Side-chain swaps in an antibody Fv against a Deinococcus DUF3052 domain-containing protein

Target sequence: MHLKPELRIQVFGEPQPTPEEHITGNTTADPDAVVAHAHNQQELEALLPDLRGAIKKNTLIWLLYPKGNKAFHRDTIHTFMRTQGLQGTSMISVDKIWSAMRFKMLD

Starting Fv, with heavy (HC) and light (LC) chains each numbered sequentially: VH: EVQLVESGGGLVQPGGSLRLSCAASGFTVSNYHMHWVRQAPGKGLEWVGWIDTEYDTINYADSVKGRFTISADTSKNTAYLQMNSLRAEDTAVYYCARGIGPGDDTDSLDNYFDYWGQGTLVTVSS VL: DIQMTQSPSSLSASVGDRVTITCRASQDVSSYLAWYQQKPGKAPKLLIYSADSLESGVPSRFSGSGSGTDFTLTISSLQPEDFATYYCQQDYDQPLTFGQGTKVEIK

In silico complex, binder last:
Amino acid sequence: MHLKPELRIQVFGEPQPTPEEHITGNTTADPDAVVAHAHNQQELEALLPDLRGAIKKNTLIWLLYPKGNKAFHRDTIHTFMRTQGLQGTSMISVDKIWSAMRFKMLD
Amino acid sequence: EVQLVESGGGLVQPGGSLRLSCAASGFTVSNYHMHWVRQAPGKGLEWVGWIDTEYDTINYADSVKGRFTISADTSKNTAYLQMNSLRAEDTAVYYCARGIGPGDDTDSLDNYFDYWGQGTLVTVSS
Amino acid sequence: DIQMTQSPSSLSASVGDRVTITCRASQDVSSYLAWYQQKPGKAPKLLIYSADSLESGVPSRFSGSGSGTDFTLTISSLQPEDFATYYCQQDYDQPLTFGQGTKVEIK
């Protein structure tokens, strides 16, 4: 993810187990970037209202999700987030447990 | 016409460094994912890493993390692979390859390689 | 990491033969699989993407099939120019991984 140190970062969800790229939040208002963690669809849906209230058009948006979940993976996440007006732009492997998808707001 | 031309390969001692270049023509590197893939002599293909210059997203294979750095200069339409702390097992032909980027298809996160360069040989030997 | 296993490692066949190469993923990769041809001293060339989609300019004697974990590349009528090594590659998750290759020799 390699977020710049000067960014105001708001973190959502529970980062358990702790990712190797450990992002700690430094703001709760008007972030430059949001880093969300969800283990399943229910957690993703639960964090979305607060995440959407935090983001603007140019906010950096990252979602971490676990590898190996047949019910919650790159395709189900991307399809769902598009219905929420968020387009996937990149995927990375964070470590052996976590993958991350970057999003932008659709107009 | 799409072309990728690698350069900068050669003989280097263990612990040494090399910088590879991938000069692109026929497309703009910022519109695509740019990858490095290597092939040890007589062996198969191994993905090294990738860059998406539009979103500053970079990732590496575990075997090269902390030693290799991928970058791009969009003004020169060129991707780079900086290789440090080289080991004998890094001996390979290094290819740059073009992957599908978000600017070409915003609904696709695919990473298959539609164009490859000719490769440049890196030999790490005493 | 997702391991890709090709079979066979090599084969010999006559011009006009139907040739089948298989690729097995260590986990479900959906349809995120590509096939490449590599001739000696040359870079790989894309043949098939998304498991069954033929790349532009590739002869129609090449076809791909499969989804999930089991995939097949077929050459319906082998030609002399098809002497090469063939690789499968998954693009479901990082690290991107290739099969070990299948060397096809003309009798």

All structures and binding outcomes here come from computational prediction, not from measurement.

1. With LC Asp93 to Ser, predicted binding weakens. In the parent (the best design so far), this CDR-L3 aspartate forms a salt bridge with Lys67 in a target loop. Serine is shorter and uncharged, so losing that pairing is the likely cost. The mutant has no reliable pose to inspect, and the parent stays.

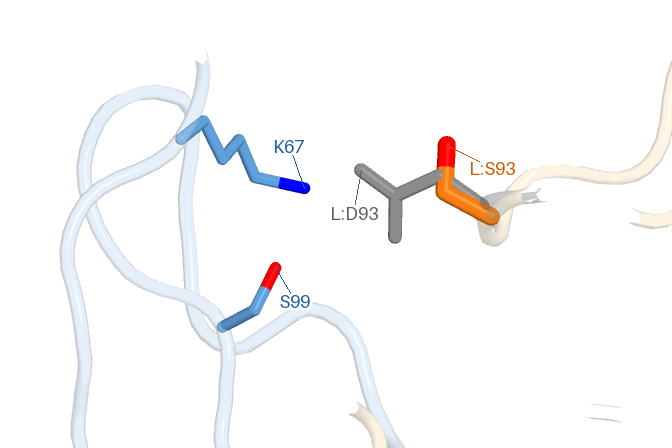
LC Asp93 to Ser overlaid on the parent's pose, with the old side chain gray, the new one orange, and target Lys67 and Ser99 blue. Throughout, dashed lines are the polar contacts of just the one model drawn; the text follows the consensus of the predictions, so the two can differ.

2. Once HC Leu109 to Gly is introduced, the modelled interaction weakens. From CDR-H3, the leucine nestles against the target's helical His78 and strand residues Gly88, Thr89, Ser90, Met91 and Met101. Glycine has no side chain to fill that space, which probably explains why the mutant finds no convincing placement. Leucine is kept.

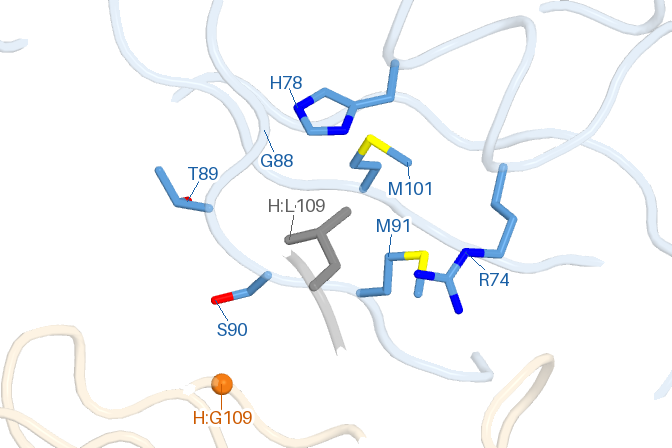
HC Leu109 to Gly overlaid on the parent's pose, with target residues including His78, Met91 and Met101.

3. The predicted verdict on LC Asp91 to Tyr is that it destabilizes binding. This CDR-L3 residue hydrogen bonds through its backbone to Arg74 on a target helix. Tyrosine has the same backbone atoms, and the mutant's pose is uncertain, so the contacts don't explain the loss. A bulky ring may disturb the loop. The swap is dropped.

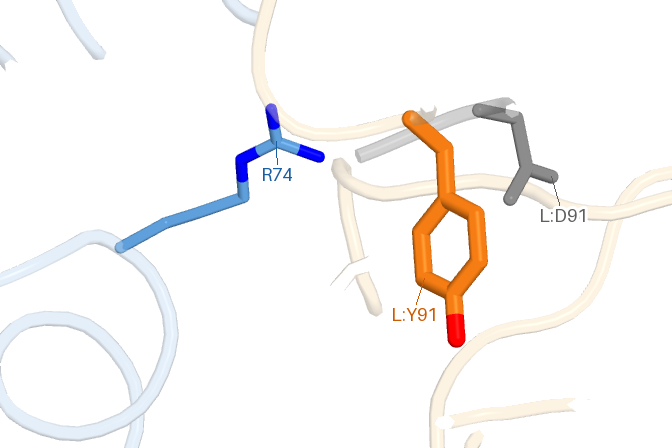
LC Asp91 to Tyr, shown with target Arg74.

4. Under LC Tyr92 to Ile, the interface is expected to become weaker. The tyrosine, also in CDR-L3, lies against target Arg74 and makes a backbone hydrogen bond to it. A flat aromatic ring is a good partner for arginine, and branched isoleucine is presumably a poor substitute. No dependable pose emerges, and tyrosine stays.

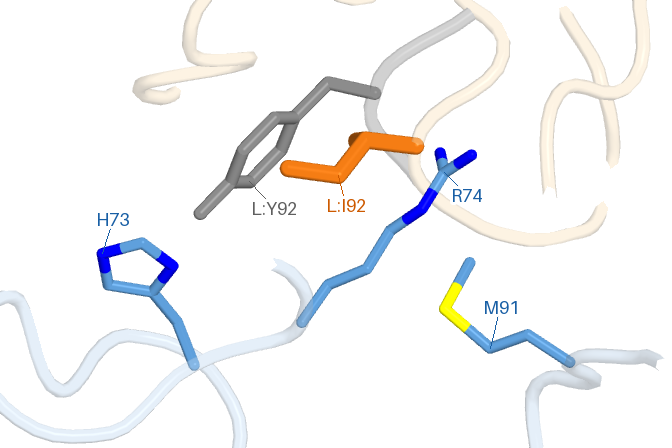
LC Tyr92 to Ile, shown with target His73, Arg74 and Met91.

5. The HC Leu109 to Asn mutant is predicted to engage the target less strongly than the parent, which is retained. Asparagine is close to leucine in size, but it offers a polar amide to a patch containing target Met91 and Met101. As with glycine, the pose is unresolved. Together, the two mutants suggest that this spot needs hydrophobic bulk.

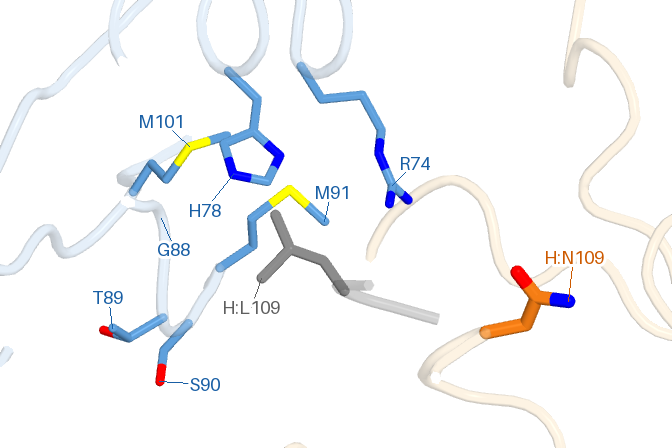
HC Leu109 to Asn overlaid on the parent's pose, with target residues including His78, Met91 and Met101.

6. The computed effect of HC Asp107 to Gly on binding is about neutral. A salt bridge from CDR-H3 to target Arg82 disappears, and glycine only grazes target His78, Arg82 and Gln87. Apparently this bridge contributes little, perhaps because water competes well for both charges. With nothing gained, the parent stands.

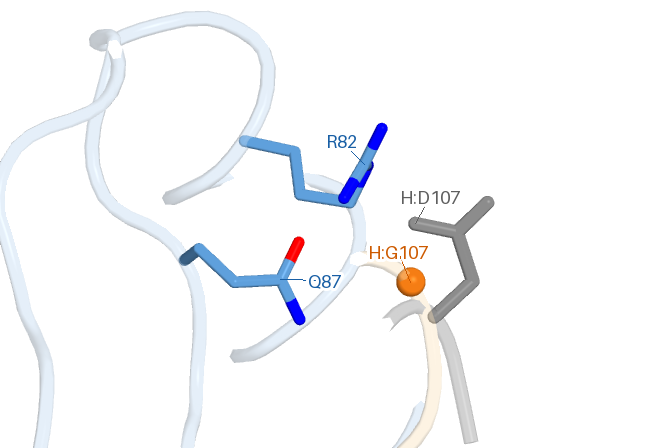
HC Asp107 to Gly, shown with target Arg82 and Gln87.

7. With HC Thr57 to Val, predicted binding improves. Both residues rest against Trp62 on a target strand from this CDR-H2 position. Valine has nearly the same shape as threonine, with a methyl in place of the hydroxyl, so a more nonpolar surface against the indole is the likely benefit. This mutant becomes the parent.

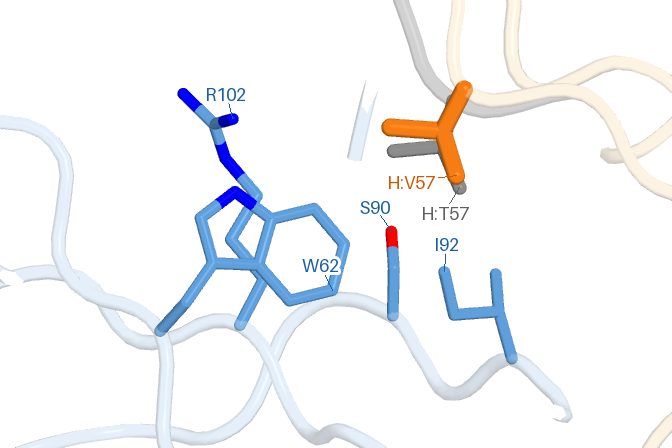
HC Thr57 to Val, shown with target Trp62, Ser90, Ile92 and Arg102.

8. Once LC Tyr32 to Glu is introduced, the modelled interaction weakens sharply. The CDR-L1 tyrosine leans on target helix residues Arg74 and Asp75 and hydrogen bonds to Asp75. Glutamate removes both ring and hydroxyl, and would put a negative charge near that aspartate. Any of these could contribute, since the mutant has no trustworthy pose to tell them apart. It is discarded.

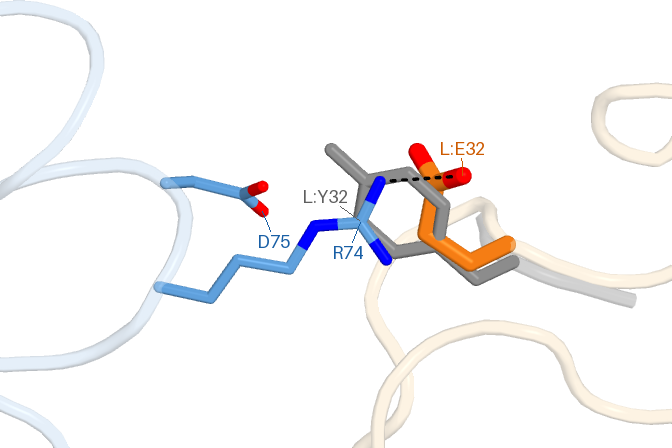
LC Tyr32 to Glu, shown with target Arg74 and Asp75.

9. For HC Trp50 to Phe, the prediction is a stabilizing effect on binding. Either ring at this CDR-H2 position contacts Ile92 on the target strand. Elsewhere, HC Ile58 loses a backbone hydrogen bond to target His2, so the contacts offer no clear reason for the gain. The smaller ring may simply fit better. Phe50 is carried forward.

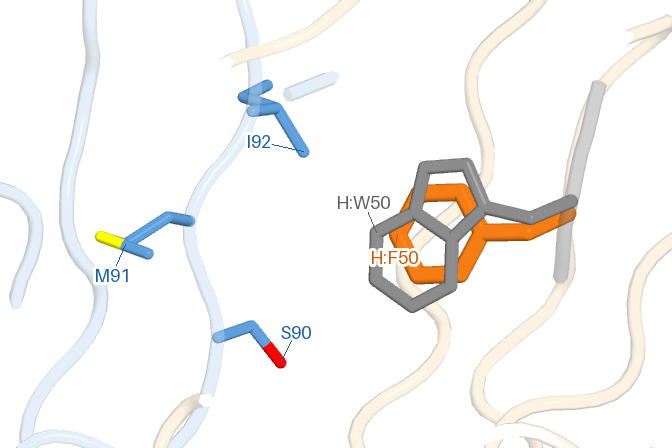
HC Trp50 to Phe, shown with target Ser90, Met91 and Ile92.

10. Under HC Asp52 to Trp, the interface is expected to become much weaker. The CDR-H2 aspartate hydrogen bonds to target Ser90, whereas tryptophan lies against target Arg102. HC Tyr55 loses its packing on target Thr89 and its backbone hydrogen bond to Arg102, and HC Val57 comes off Ser90.

New contacts do appear, from HC Tyr55 to target Leu60 and from LC Ser30 to target Asp75, but they don't compensate. The big indole seems to push its own loop out of position. Aspartate stays.

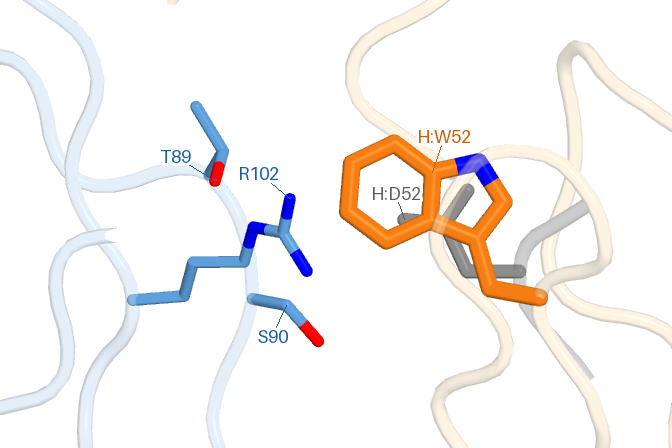
HC Asp52 to Trp, shown with target Thr89, Ser90 and Arg102.

11. The HC Tyr55 to Ile mutant is predicted to bind less strongly than the parent. Isoleucine keeps this CDR-H2 position's packing on target Thr89 and Arg102, along with the backbone hydrogen bond to Arg102. The contacts alone therefore don't account for the drop, though a broad ring may cover the arginine better. The swap is not kept.

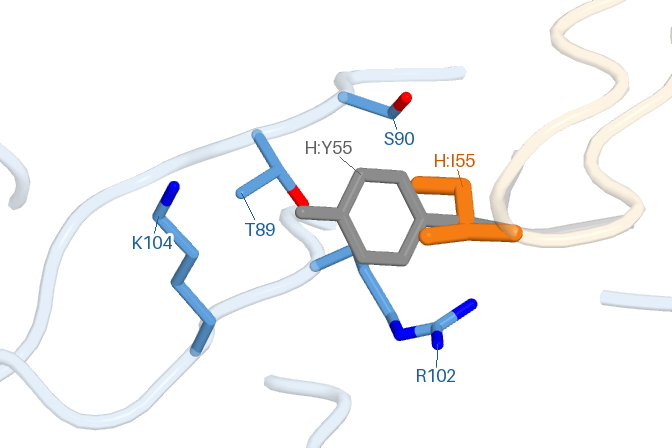
HC Tyr55 to Ile, shown with target Thr89, Ser90, Arg102 and Lys104.

12. The combined effect of HC His33 to Phe and LC Gln94 to Ser on predicted binding is roughly neutral. In CDR-H1, histidine only brushes target Thr89 and Ser90, while phenylalanine settles onto Ser90. In CDR-L3, serine gives up glutamine's hydrogen bonds to the backbone of target Met91 and Ser93. It still touches Ile92 and Ser93, keeps its own backbone bond to Ser93, and adds one to target Lys67.

LC Asp1 also gains a salt bridge with target Lys96. The swaps might offset each other, or each might matter little. Neither is carried forward.

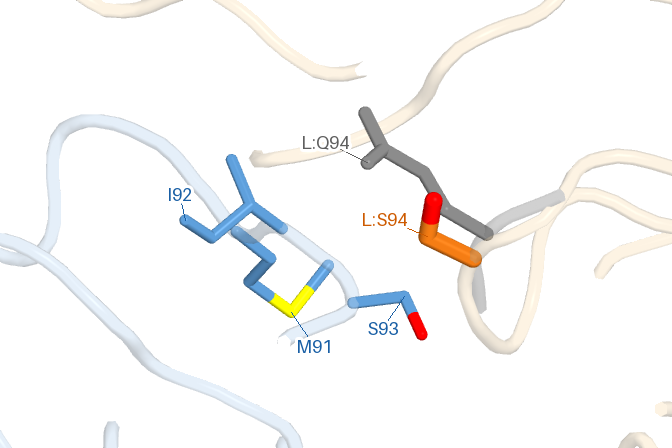
LC Gln94 to Ser, shown with target Met91, Ile92 and Ser93.

13. With LC Ser30 to Arg, computed binding improves. The short CDR-L1 serine hardly reaches target Asp75. Arginine spans the gap, forming a salt bridge with Asp75 and packing against target His73 in the adjoining loop. Reach and complementary charge plausibly explain the gain, and this mutant is the new parent.

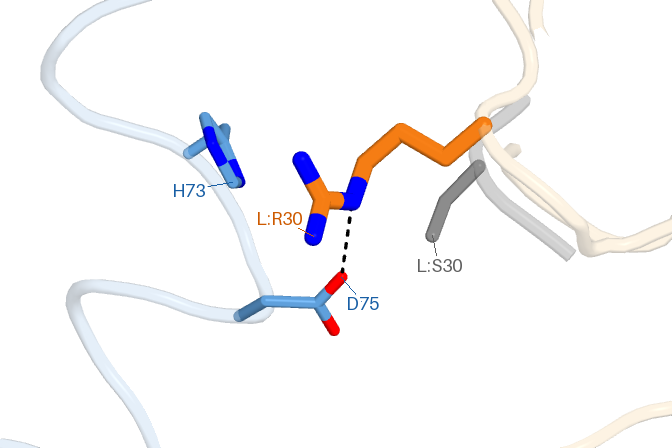
LC Ser30 to Arg, shown with target His73 and Asp75.

14. Once HC Asn59 to Val is introduced, the predicted interaction is far weaker. Valine preserves this CDR-H2 position's contact with target Ile92 but cannot make asparagine's hydrogen bond to the backbone of target Ser93. HC Phe50 also loses contact with Ile92, and LC Asp93 loses a hydrogen bond to target Ser99. The amide thus appears to help align both chains on the target, and it is retained.

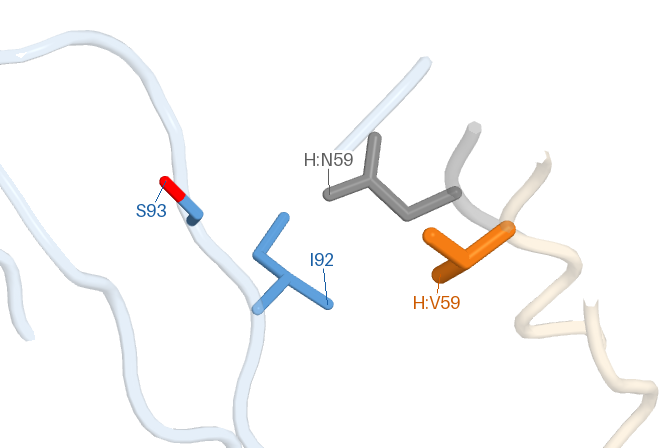
HC Asn59 to Val, shown with target Ile92 and Ser93.

15. Taken together, HC Phe50 to Ser and HC Tyr55 to Lys are predicted to be strongly destabilizing for binding. In the parent's CDR-H2, Phe50 covers target Ile92, and Tyr55 lies across target Thr89, Arg102 and Lys104, with a backbone hydrogen bond to Arg102. Serine would leave Ile92 less covered, and lysine would bring positive charge to an already basic patch. The pose is unreliable and the blame can't be divided, so both swaps are dropped.

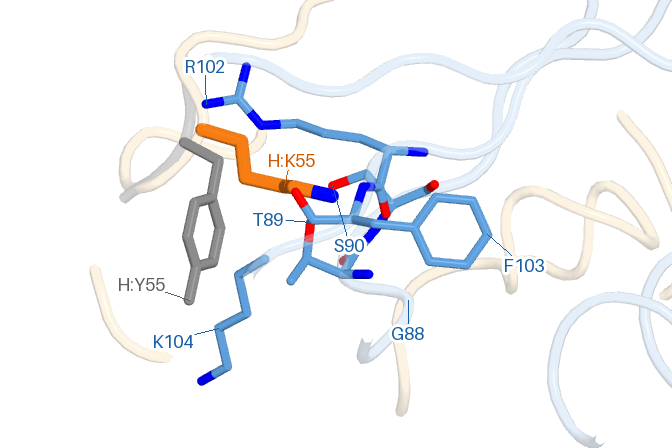
HC Tyr55 to Lys overlaid on the parent's pose, with target residues including Thr89, Arg102 and Lys104.

16. Under HC Asp105 to Pro plus LC Gln94 to Lys, the modelled interface becomes stronger. HC position 105, in CDR-H3, has no lasting target contact before or after, although proline could stiffen the loop. LC Lys94 keeps glutamine's packing on target Ile92 and its hydrogen bond to the Met91 backbone. The bond to the Ser93 backbone gives way to bonds from the lysine's own backbone to target Lys67 and Ser93.

Meanwhile, HC Asp107 gains a backbone hydrogen bond to target Gln87, and HC Asp52 and Val57 lose their contacts with target Ser90. Neither swap is tested alone, so the credit goes to the pair, and both enter the parent.

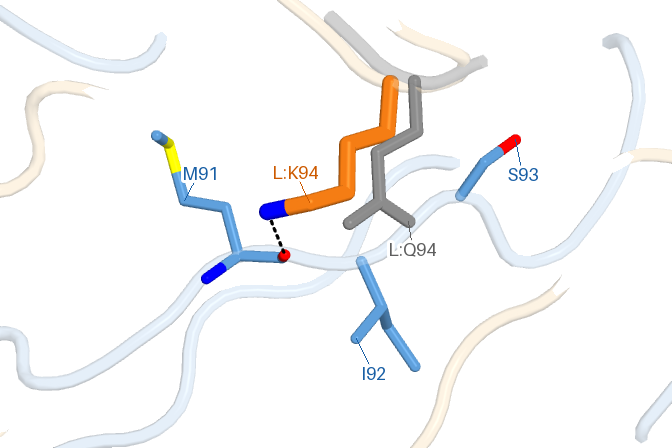
LC Gln94 to Lys, shown with target Met91, Ile92 and Ser93.

17. The LC Tyr32 to Phe mutant is predicted to engage the target far less strongly than the parent. Only the hydroxyl is removed, yet no credible pose remains. The ring alone seems insufficient against target Arg74 and Asp75, which points to the hydrogen bond with Asp75 as key. That also fits the glutamate result. Tyrosine is kept.

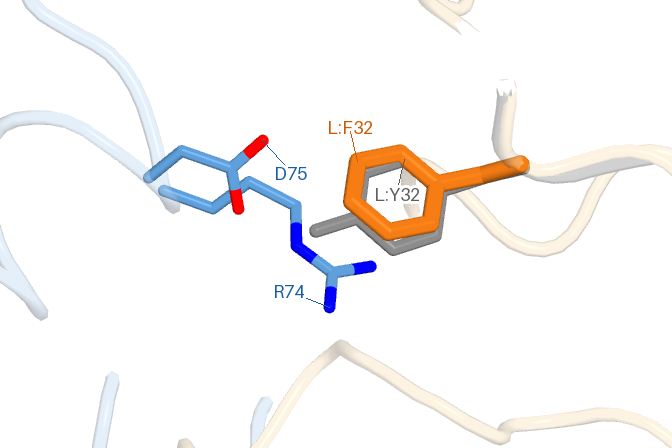
LC Tyr32 to Phe, shown with target Arg74 and Asp75.

The best design overall is mutant 16, carrying HC Trp50 to Phe, Thr57 to Val and Asp105 to Pro, plus LC Ser30 to Arg and Gln94 to Lys. It is predicted to bind far better than the starting Fv, with a confidently modelled interface.

Final sequence: VH: EVQLVESGGGLVQPGGSLRLSCAASGFTVSNYHMHWVRQAPGKGLEWVGFIDTEYDVINYADSVKGRFTISADTSKNTAYLQMNSLRAEDTAVYYCARGIGPGDPTDSLDNYFDYWGQGTLVTVSS VL: DIQMTQSPSSLSASVGDRVTITCRASQDVRSYLAWYQQKPGKAPKLLIYSADSLESGVPSRFSGSGSGTDFTLTISSLQPEDFATYYCQQDYDKPLTFGQGTKVEIK

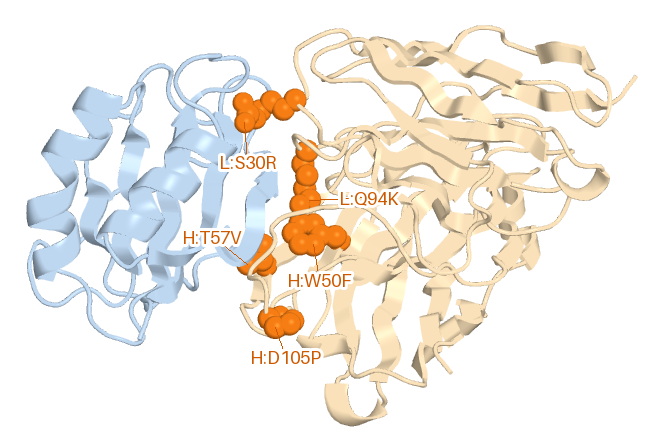
The whole final complex, with the target pale blue, the binder pale orange, and side chains that differ from the start as orange spheres.

So what does this target want? Around its Arg74 and Asp75, the predictions favor tyrosines at LC 32 and 92 and a long, positive arginine at LC 30. Nearby, they favor aspartate over tyrosine at LC 91, and an acid at LC 93 to meet target Lys67.

Across the target's strands, they favor hydrophobic leucine at HC 109 against Met91 and Met101, phenylalanine at HC 50 against Ile92, valine at HC 57 against Trp62, and tyrosine at HC 55 against Arg102. HC Asn59 supplies a valuable hydrogen bond to the target's Ser93 backbone. HC Pro105 and LC Lys94 are supported only as a pair, and the charge at HC 107 looks dispensable.

The predictions argue against removing the LC Tyr32 hydroxyl or the HC Asn59 amide, crowding HC 52 with a large ring, making HC 109 tiny or polar, and trading the tyrosines that face target arginines for isoleucine.